Scientist: The target is a rhodanese domain-containing protein from Pseudomonadota.

Its sequence is: MNDTIEISASSAIELVKLDLACLIDIRQPFELEAEGTIANAISLPLFQLKKSLGHALNEEEQELLDADLPDPHDVQHFLQLINGLHYTKERILICVCNSGRRSLPATQLFRELGYQRVFSLRGGYRALT

The starting nanobody, numbered sequentially along its chain, is: QVQLVESGGGLVQAGGSLRLSCAASGFTSSIKRSGWYRQAPGKQRELVAAILASGHTEYADFVEGRFTISRGNAKNTVYLQMNSLSVEDTAVYYCATIGRDSSGRLRFYWGQGTQVTVSS

Backbone model:
Amino acid sequence: MNDTIEISASSAIELVKLDLACLIDIRQPFELEAEGTIANAISLPLFQLKKSLGHALNEEEQELLDADLPDPHDVQHFLQLINGLHYTKERILICVCNSGRRSLPATQLFRELGYQRVFSLRGGYRALT
Amino acid sequence: QVQLVESGGGLVQAGGSLRLSCAASGFTSSIKRSGWYRQAPGKQRELVAAILASGHTEYADFVEGRFTISRGNAKNTVYLQMNSLSVEDTAVYYCATIGRDSSGRLRFYWGQGTQVTVSS
């Protein structure tokens, strides 16, 4: 049961409207190209993040990364931005992927990095459209 | 030149089946990822199913076991078998691939789309 780390789309929308939460779009570049971007979300692709932190990718994840579109991503820059928003502005972080499946382990990764108010969007980007 | 040629769309009654086909040509190396996306009027384009060069498949949650993606023997053709269709499946379906063209650049290529209309 993931109820302690998941948040509904309606709750996420309200928190963003109130400037209490920031969306972190963890989708890979090819997904953004195919399905569109999320306005005002911070883009931080999960597989690039995992690799920059020394985490292993399984075979499927590595194949998806190898097949992805070229994108120069500065993971450390985005982590500094996210850290400032989370601690200095006291914002909740909400991880978003297409279906909500990858945002669950992404949320755990952020919590391991020390971020406390991090949630996974139930239903993913598709719940926002 | 890269070309994706879609076929198999059309009008079908709810509960019926369709098989979409996509033939790919013009890539200079093996295709990395093939898939089907759909877009209904006024909606964002969304993944339906994808298959990696390895054979790993991915399905959107709304598929709920009703659709199956597969490749033909020559690996340049991708199929989407759609069963138990409902009105909510009405959309333009696009074949899409990730692969390298003659310039060697890894790019996302799209077909022109094929209409699937499900009547009640």

Colleague: All structures and binding outcomes here are computed rather than measured, reflecting how a structure prediction model rates each variant's interface.

Scientist: What does R107→K do in the binder's CDR3? The arginine only grazes the target's L69.

Colleague: Predicted binding is weaker, so the starting design remains the incumbent. The variant has no reliable placement on the target. Lysine keeps the positive charge, which suggests that arginine offers something more, perhaps its shape or reach.

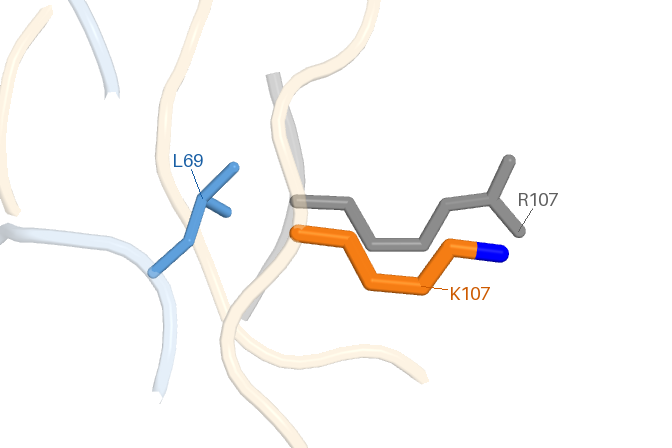
R107→K near target L69, with the old side chain gray, the new one orange and the target's residues blue. Here and below, any dashes link polar atoms that lie close in one sampled model; the text goes by what most predictions agree on, which may be fewer bonds.

Scientist: In CDR1, K32 rests against the target's A67. How does K32→M fare?

Colleague: It brings a large predicted loss, and its contacts are uncertain. Methionine keeps a long side chain but drops the charged amine, which probably suits the acidic stretch around the target's D66 and D68.

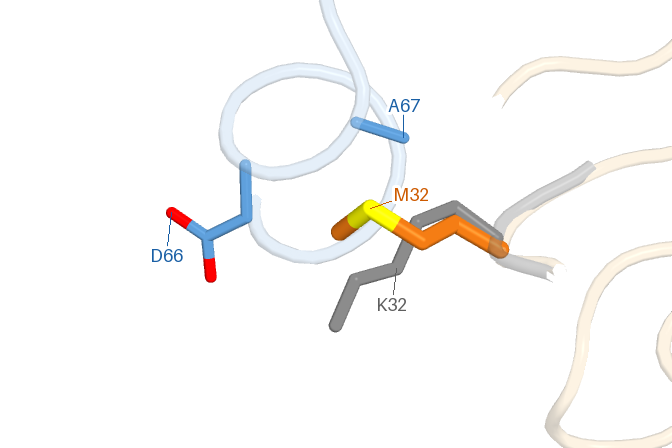
K32→M overlaid on the incumbent's pose, with target D66 and A67.

Scientist: L52 in CDR2 lies against the target's E63 and L64. What about L52→Q?

Colleague: That is predicted to impair binding severely, leaving no trustworthy pose. A polar amide is likely a poor substitute for leucine against the target's nonpolar L64 and the carbon stem of E63.

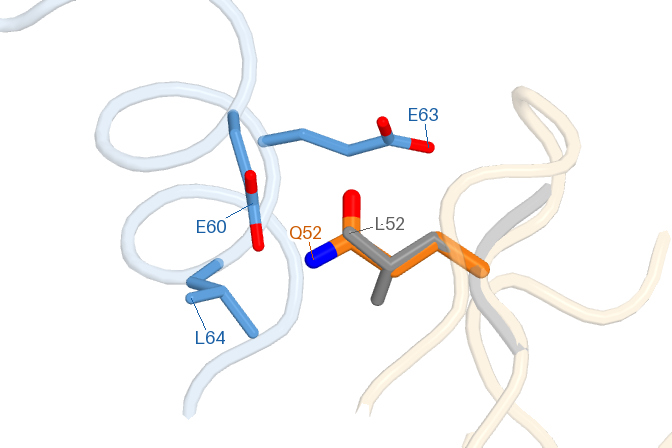
L52→Q overlaid on the incumbent's pose, with target E60, E63 and L64.

Scientist: And L52→T, at that same contact?

Colleague: Predicted binding is again much weaker, with the binder's placement unresolved. Threonine is shorter, partly polar and branched near the backbone, so it may not cover the helix surface that leucine reaches.

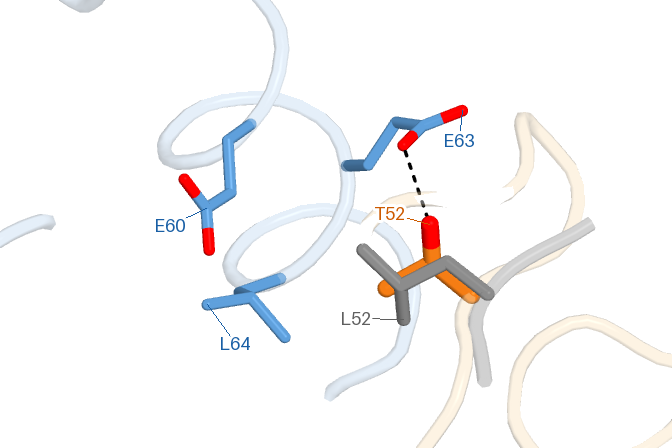
L52→T beside target E60, E63 and L64.

Scientist: S54, also in CDR2, hydrogen-bonds to the target's E63 through both backbone and side chain. What happens with S54→H?

Colleague: The predicted effect is strongly negative, and no dependable contacts emerge. Histidine can form hydrogen bonds, but its ring probably cannot reproduce the close geometry of serine's small hydroxyl.

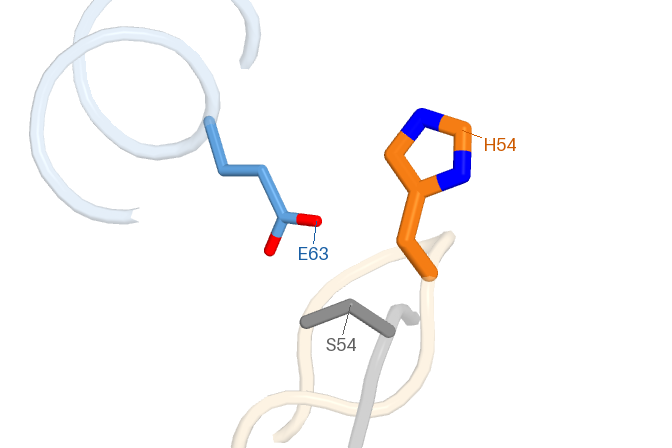
S54→H beside target E63.

Scientist: Back in CDR1, R33 leans on the target's F30. How does R33→T compare?

Colleague: Predicted binding is greatly reduced. The model cannot settle on a pose, but threonine is plausibly too short to replace arginine against the aromatic ring.

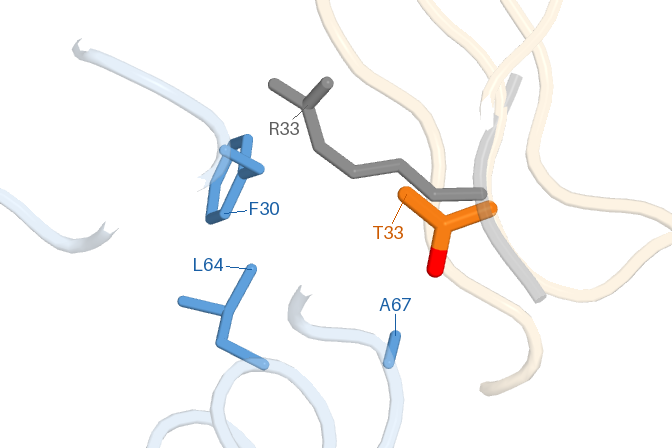
R33→T overlaid on the incumbent's pose, with target F30, L64 and A67.

Scientist: What if R33→I offers the target's F30 a hydrophobic partner?

Colleague: That also gives a large predicted loss and an uncertain interface. Hydrophobicity alone seems insufficient. Arginine has length and a flat, positively charged tip that can interact with aromatic rings, and isoleucine lacks both.

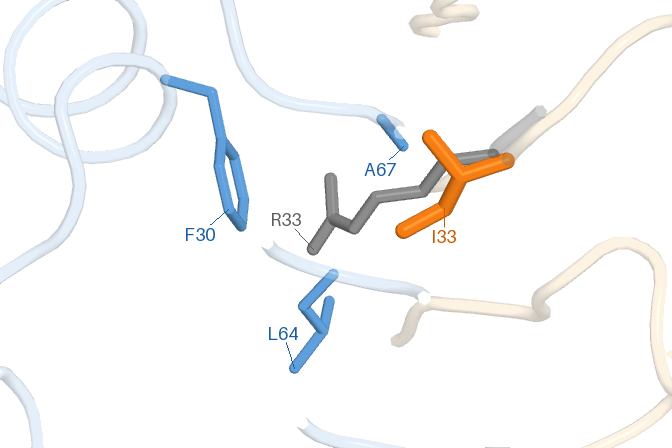
R33→I overlaid on the incumbent's pose, with target F30, L64 and A67.

Scientist: S54→E replaces the binder's serine that bonds to the target's E63. What is the outcome?

Colleague: It is predicted to impair binding sharply, and the docking becomes unreliable. Two neighbouring carboxylates could repel, though the loss with histidine suggests that extra bulk or the missing hydroxyl matters too.

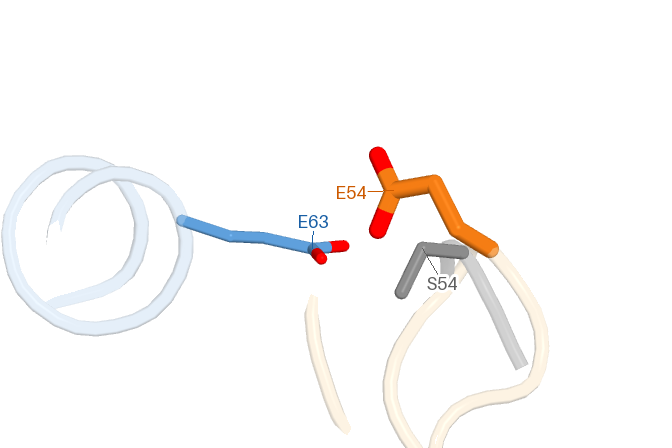
S54→E overlaid on the incumbent's pose, with target E63.

Scientist: How about K32→S, shortening the binder residue that touches the target's A67?

Colleague: Predicted binding is far weaker, with no clear pose to inspect. Neither nonpolar methionine nor polar serine replaces lysine, so its charge, carried on a long chain, may be what counts.

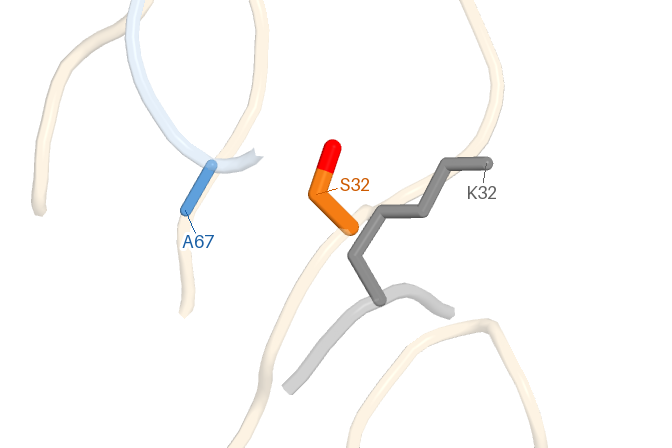
K32→S beside target A67.

Scientist: L52→Y puts an aromatic ring where the binder's leucine meets the target's E63 and L64. What follows?

Colleague: A large predicted loss follows. The new contacts are unclear, but tyrosine may crowd the helix. Together with glutamine and threonine, it points to a preference for a medium-sized aliphatic side chain.

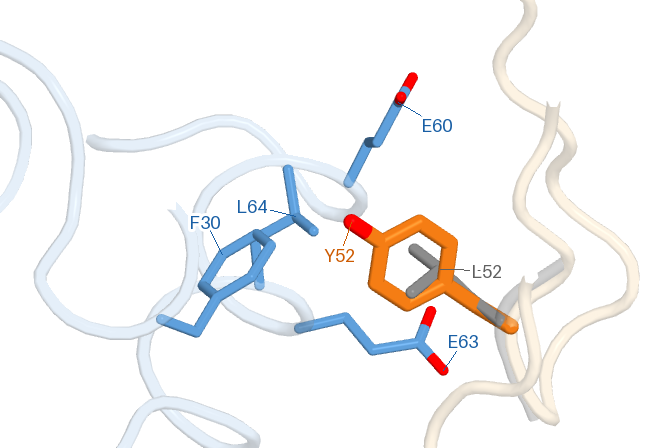
L52→Y overlaid on the incumbent's pose, with target F30, E60, E63 and L64.

Scientist: And R33→L, at the binder's contact with the target's F30?

Colleague: The predicted effect is strongly negative, again without a convincing placement. Leucine branches farther out than threonine or isoleucine, so branching near the backbone is unlikely to be the whole problem.

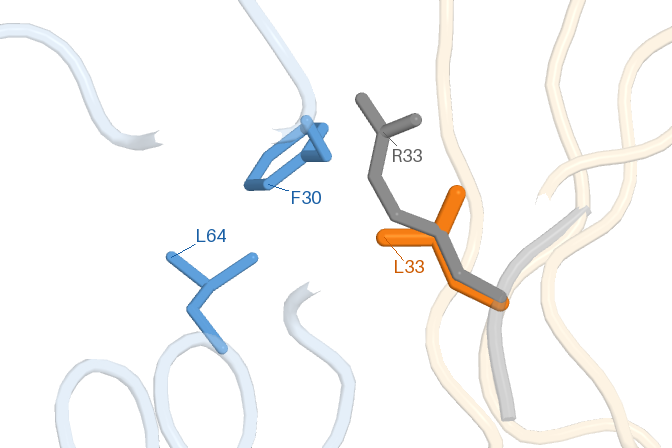
R33→L overlaid on the incumbent's pose, with target F30 and L64.

Scientist: A53 in CDR2 makes a backbone hydrogen bond to the target's E63. What does A53→R do?

Colleague: Predicted binding is improved, and this candidate becomes the incumbent. R53 keeps that backbone bond and adds no contact, so the contacts don't explain the gain. A positive charge near this acidic helix might help at longer range.

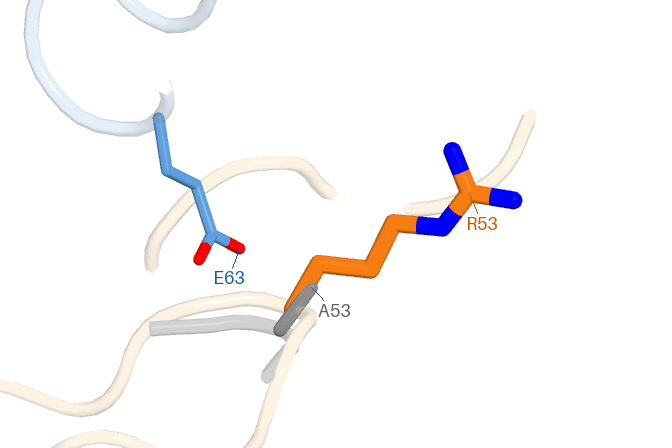
A53→R beside target E63.

Scientist: With R53 in place, R33→F swaps the binder's arginine against the target's F30 for another ring. How does that go?

Colleague: Predicted binding is much reduced and the pose is doubtful, so R33 stays. An aromatic ring joins the polar and aliphatic replacements in falling short. All are uncharged, which hints that arginine's charge matters alongside its reach.

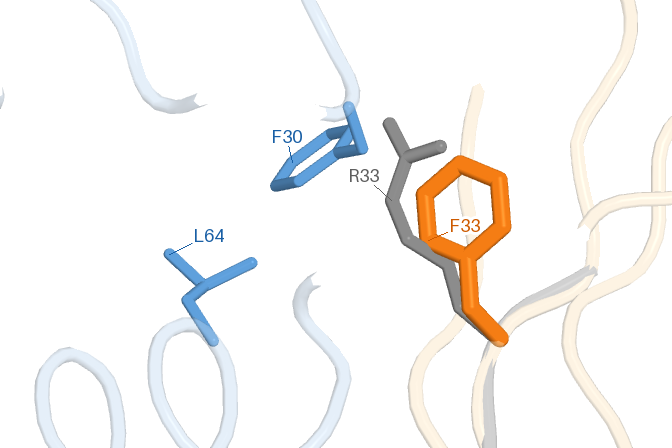
R33→F overlaid on the incumbent's pose, with target F30 and L64.

Scientist: In the incumbent's CDR3, F108 contacts the target's F30, E33, A34 and L69. What about F108→M?

Colleague: It is predicted to improve binding and is carried forward with R53. M108 still touches the target's F30, E33 and A34, but no longer L69. A flexible nonpolar chain may fit this helical patch more comfortably than a rigid ring.

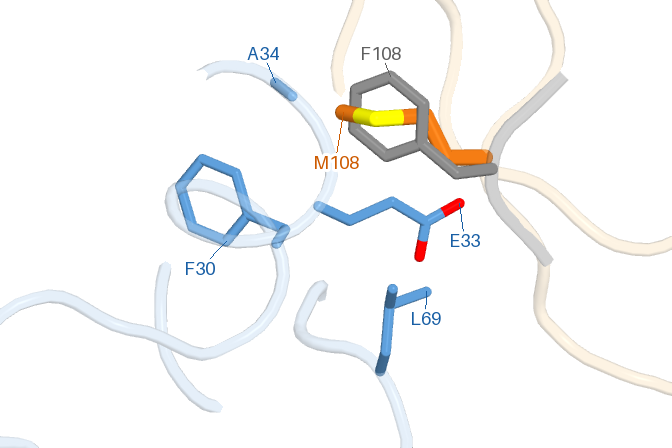
F108→M among target F30, E33, A34 and L69.

Scientist: L106 in CDR3 now only brushes the target's D66 through P70. What happens with L106→N?

Colleague: There is a predicted gain, making this candidate the incumbent. N106 hydrogen-bonds to the backbone of the target's D66, A67 and D68, and sits against D68. Elsewhere, the binder's K32 gains a hydrogen bond to the backbone of target D66, and the binder's R105 meets target P70. Asparagine's amide can both donate and accept hydrogen bonds, so it probably suits this accessible backbone better than leucine does.

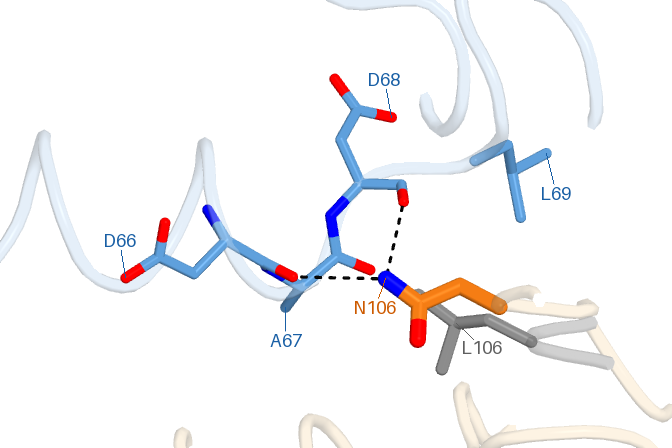
L106→N beside target D66, A67, D68 and L69.

Scientist: Which candidate ranks highest overall?

Colleague: The one carrying A53→R/L106→N/F108→M, whose predicted binding is far stronger than the starting design's and whose interface is modelled with confidence.

Its sequence is: QVQLVESGGGLVQAGGSLRLSCAASGFTSSIKRSGWYRQAPGKQRELVAAILRSGHTEYADFVEGRFTISRGNAKNTVYLQMNSLSVEDTAVYYCATIGRDSSGRNRMYWGQGTQVTVSS

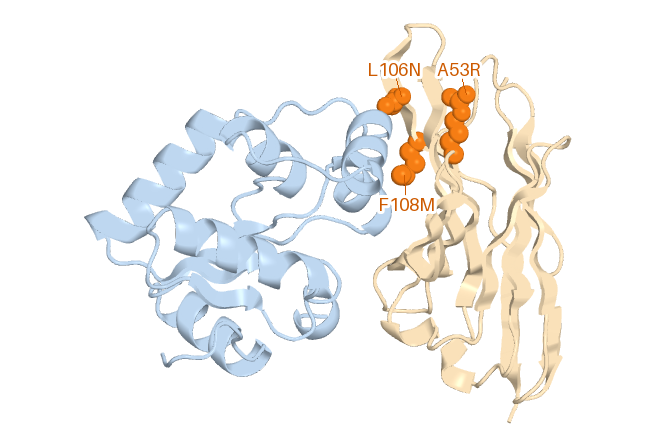
The whole final complex, with the target pale blue, the binder pale orange and the side chains of A53→R/L106→N/F108→M as orange spheres.

Scientist: So what does this target want from a binder?

Colleague: The predictions favor positive charge near its acidic surface, with closely fitted packing and hydrogen bonds. Around the target's F30 and A34, that means arginine at binder position 33 and flexible, nonpolar methionine at 108. Along the target's E63 and L64, they favor leucine at binder position 52, arginine over alanine at 53, and serine's small hydroxyl at 54. For the target's backbone from D66 to D68, they favor lysine at binder position 32 and asparagine's amide at 106.

The framework also takes part in the modelled interface, although no candidate tests it. Its Y37, R45, L47 and W110 gather around the target's A34 and E35, while its E46 and D61 form salt bridges with the target's R126 and R101, respectively.

The predictions argue against uncharged replacements at binder positions 32 and 33, polar or bulky aromatic residues at 52, larger or acidic ones at 54, and, less strongly, lysine in place of arginine at 107.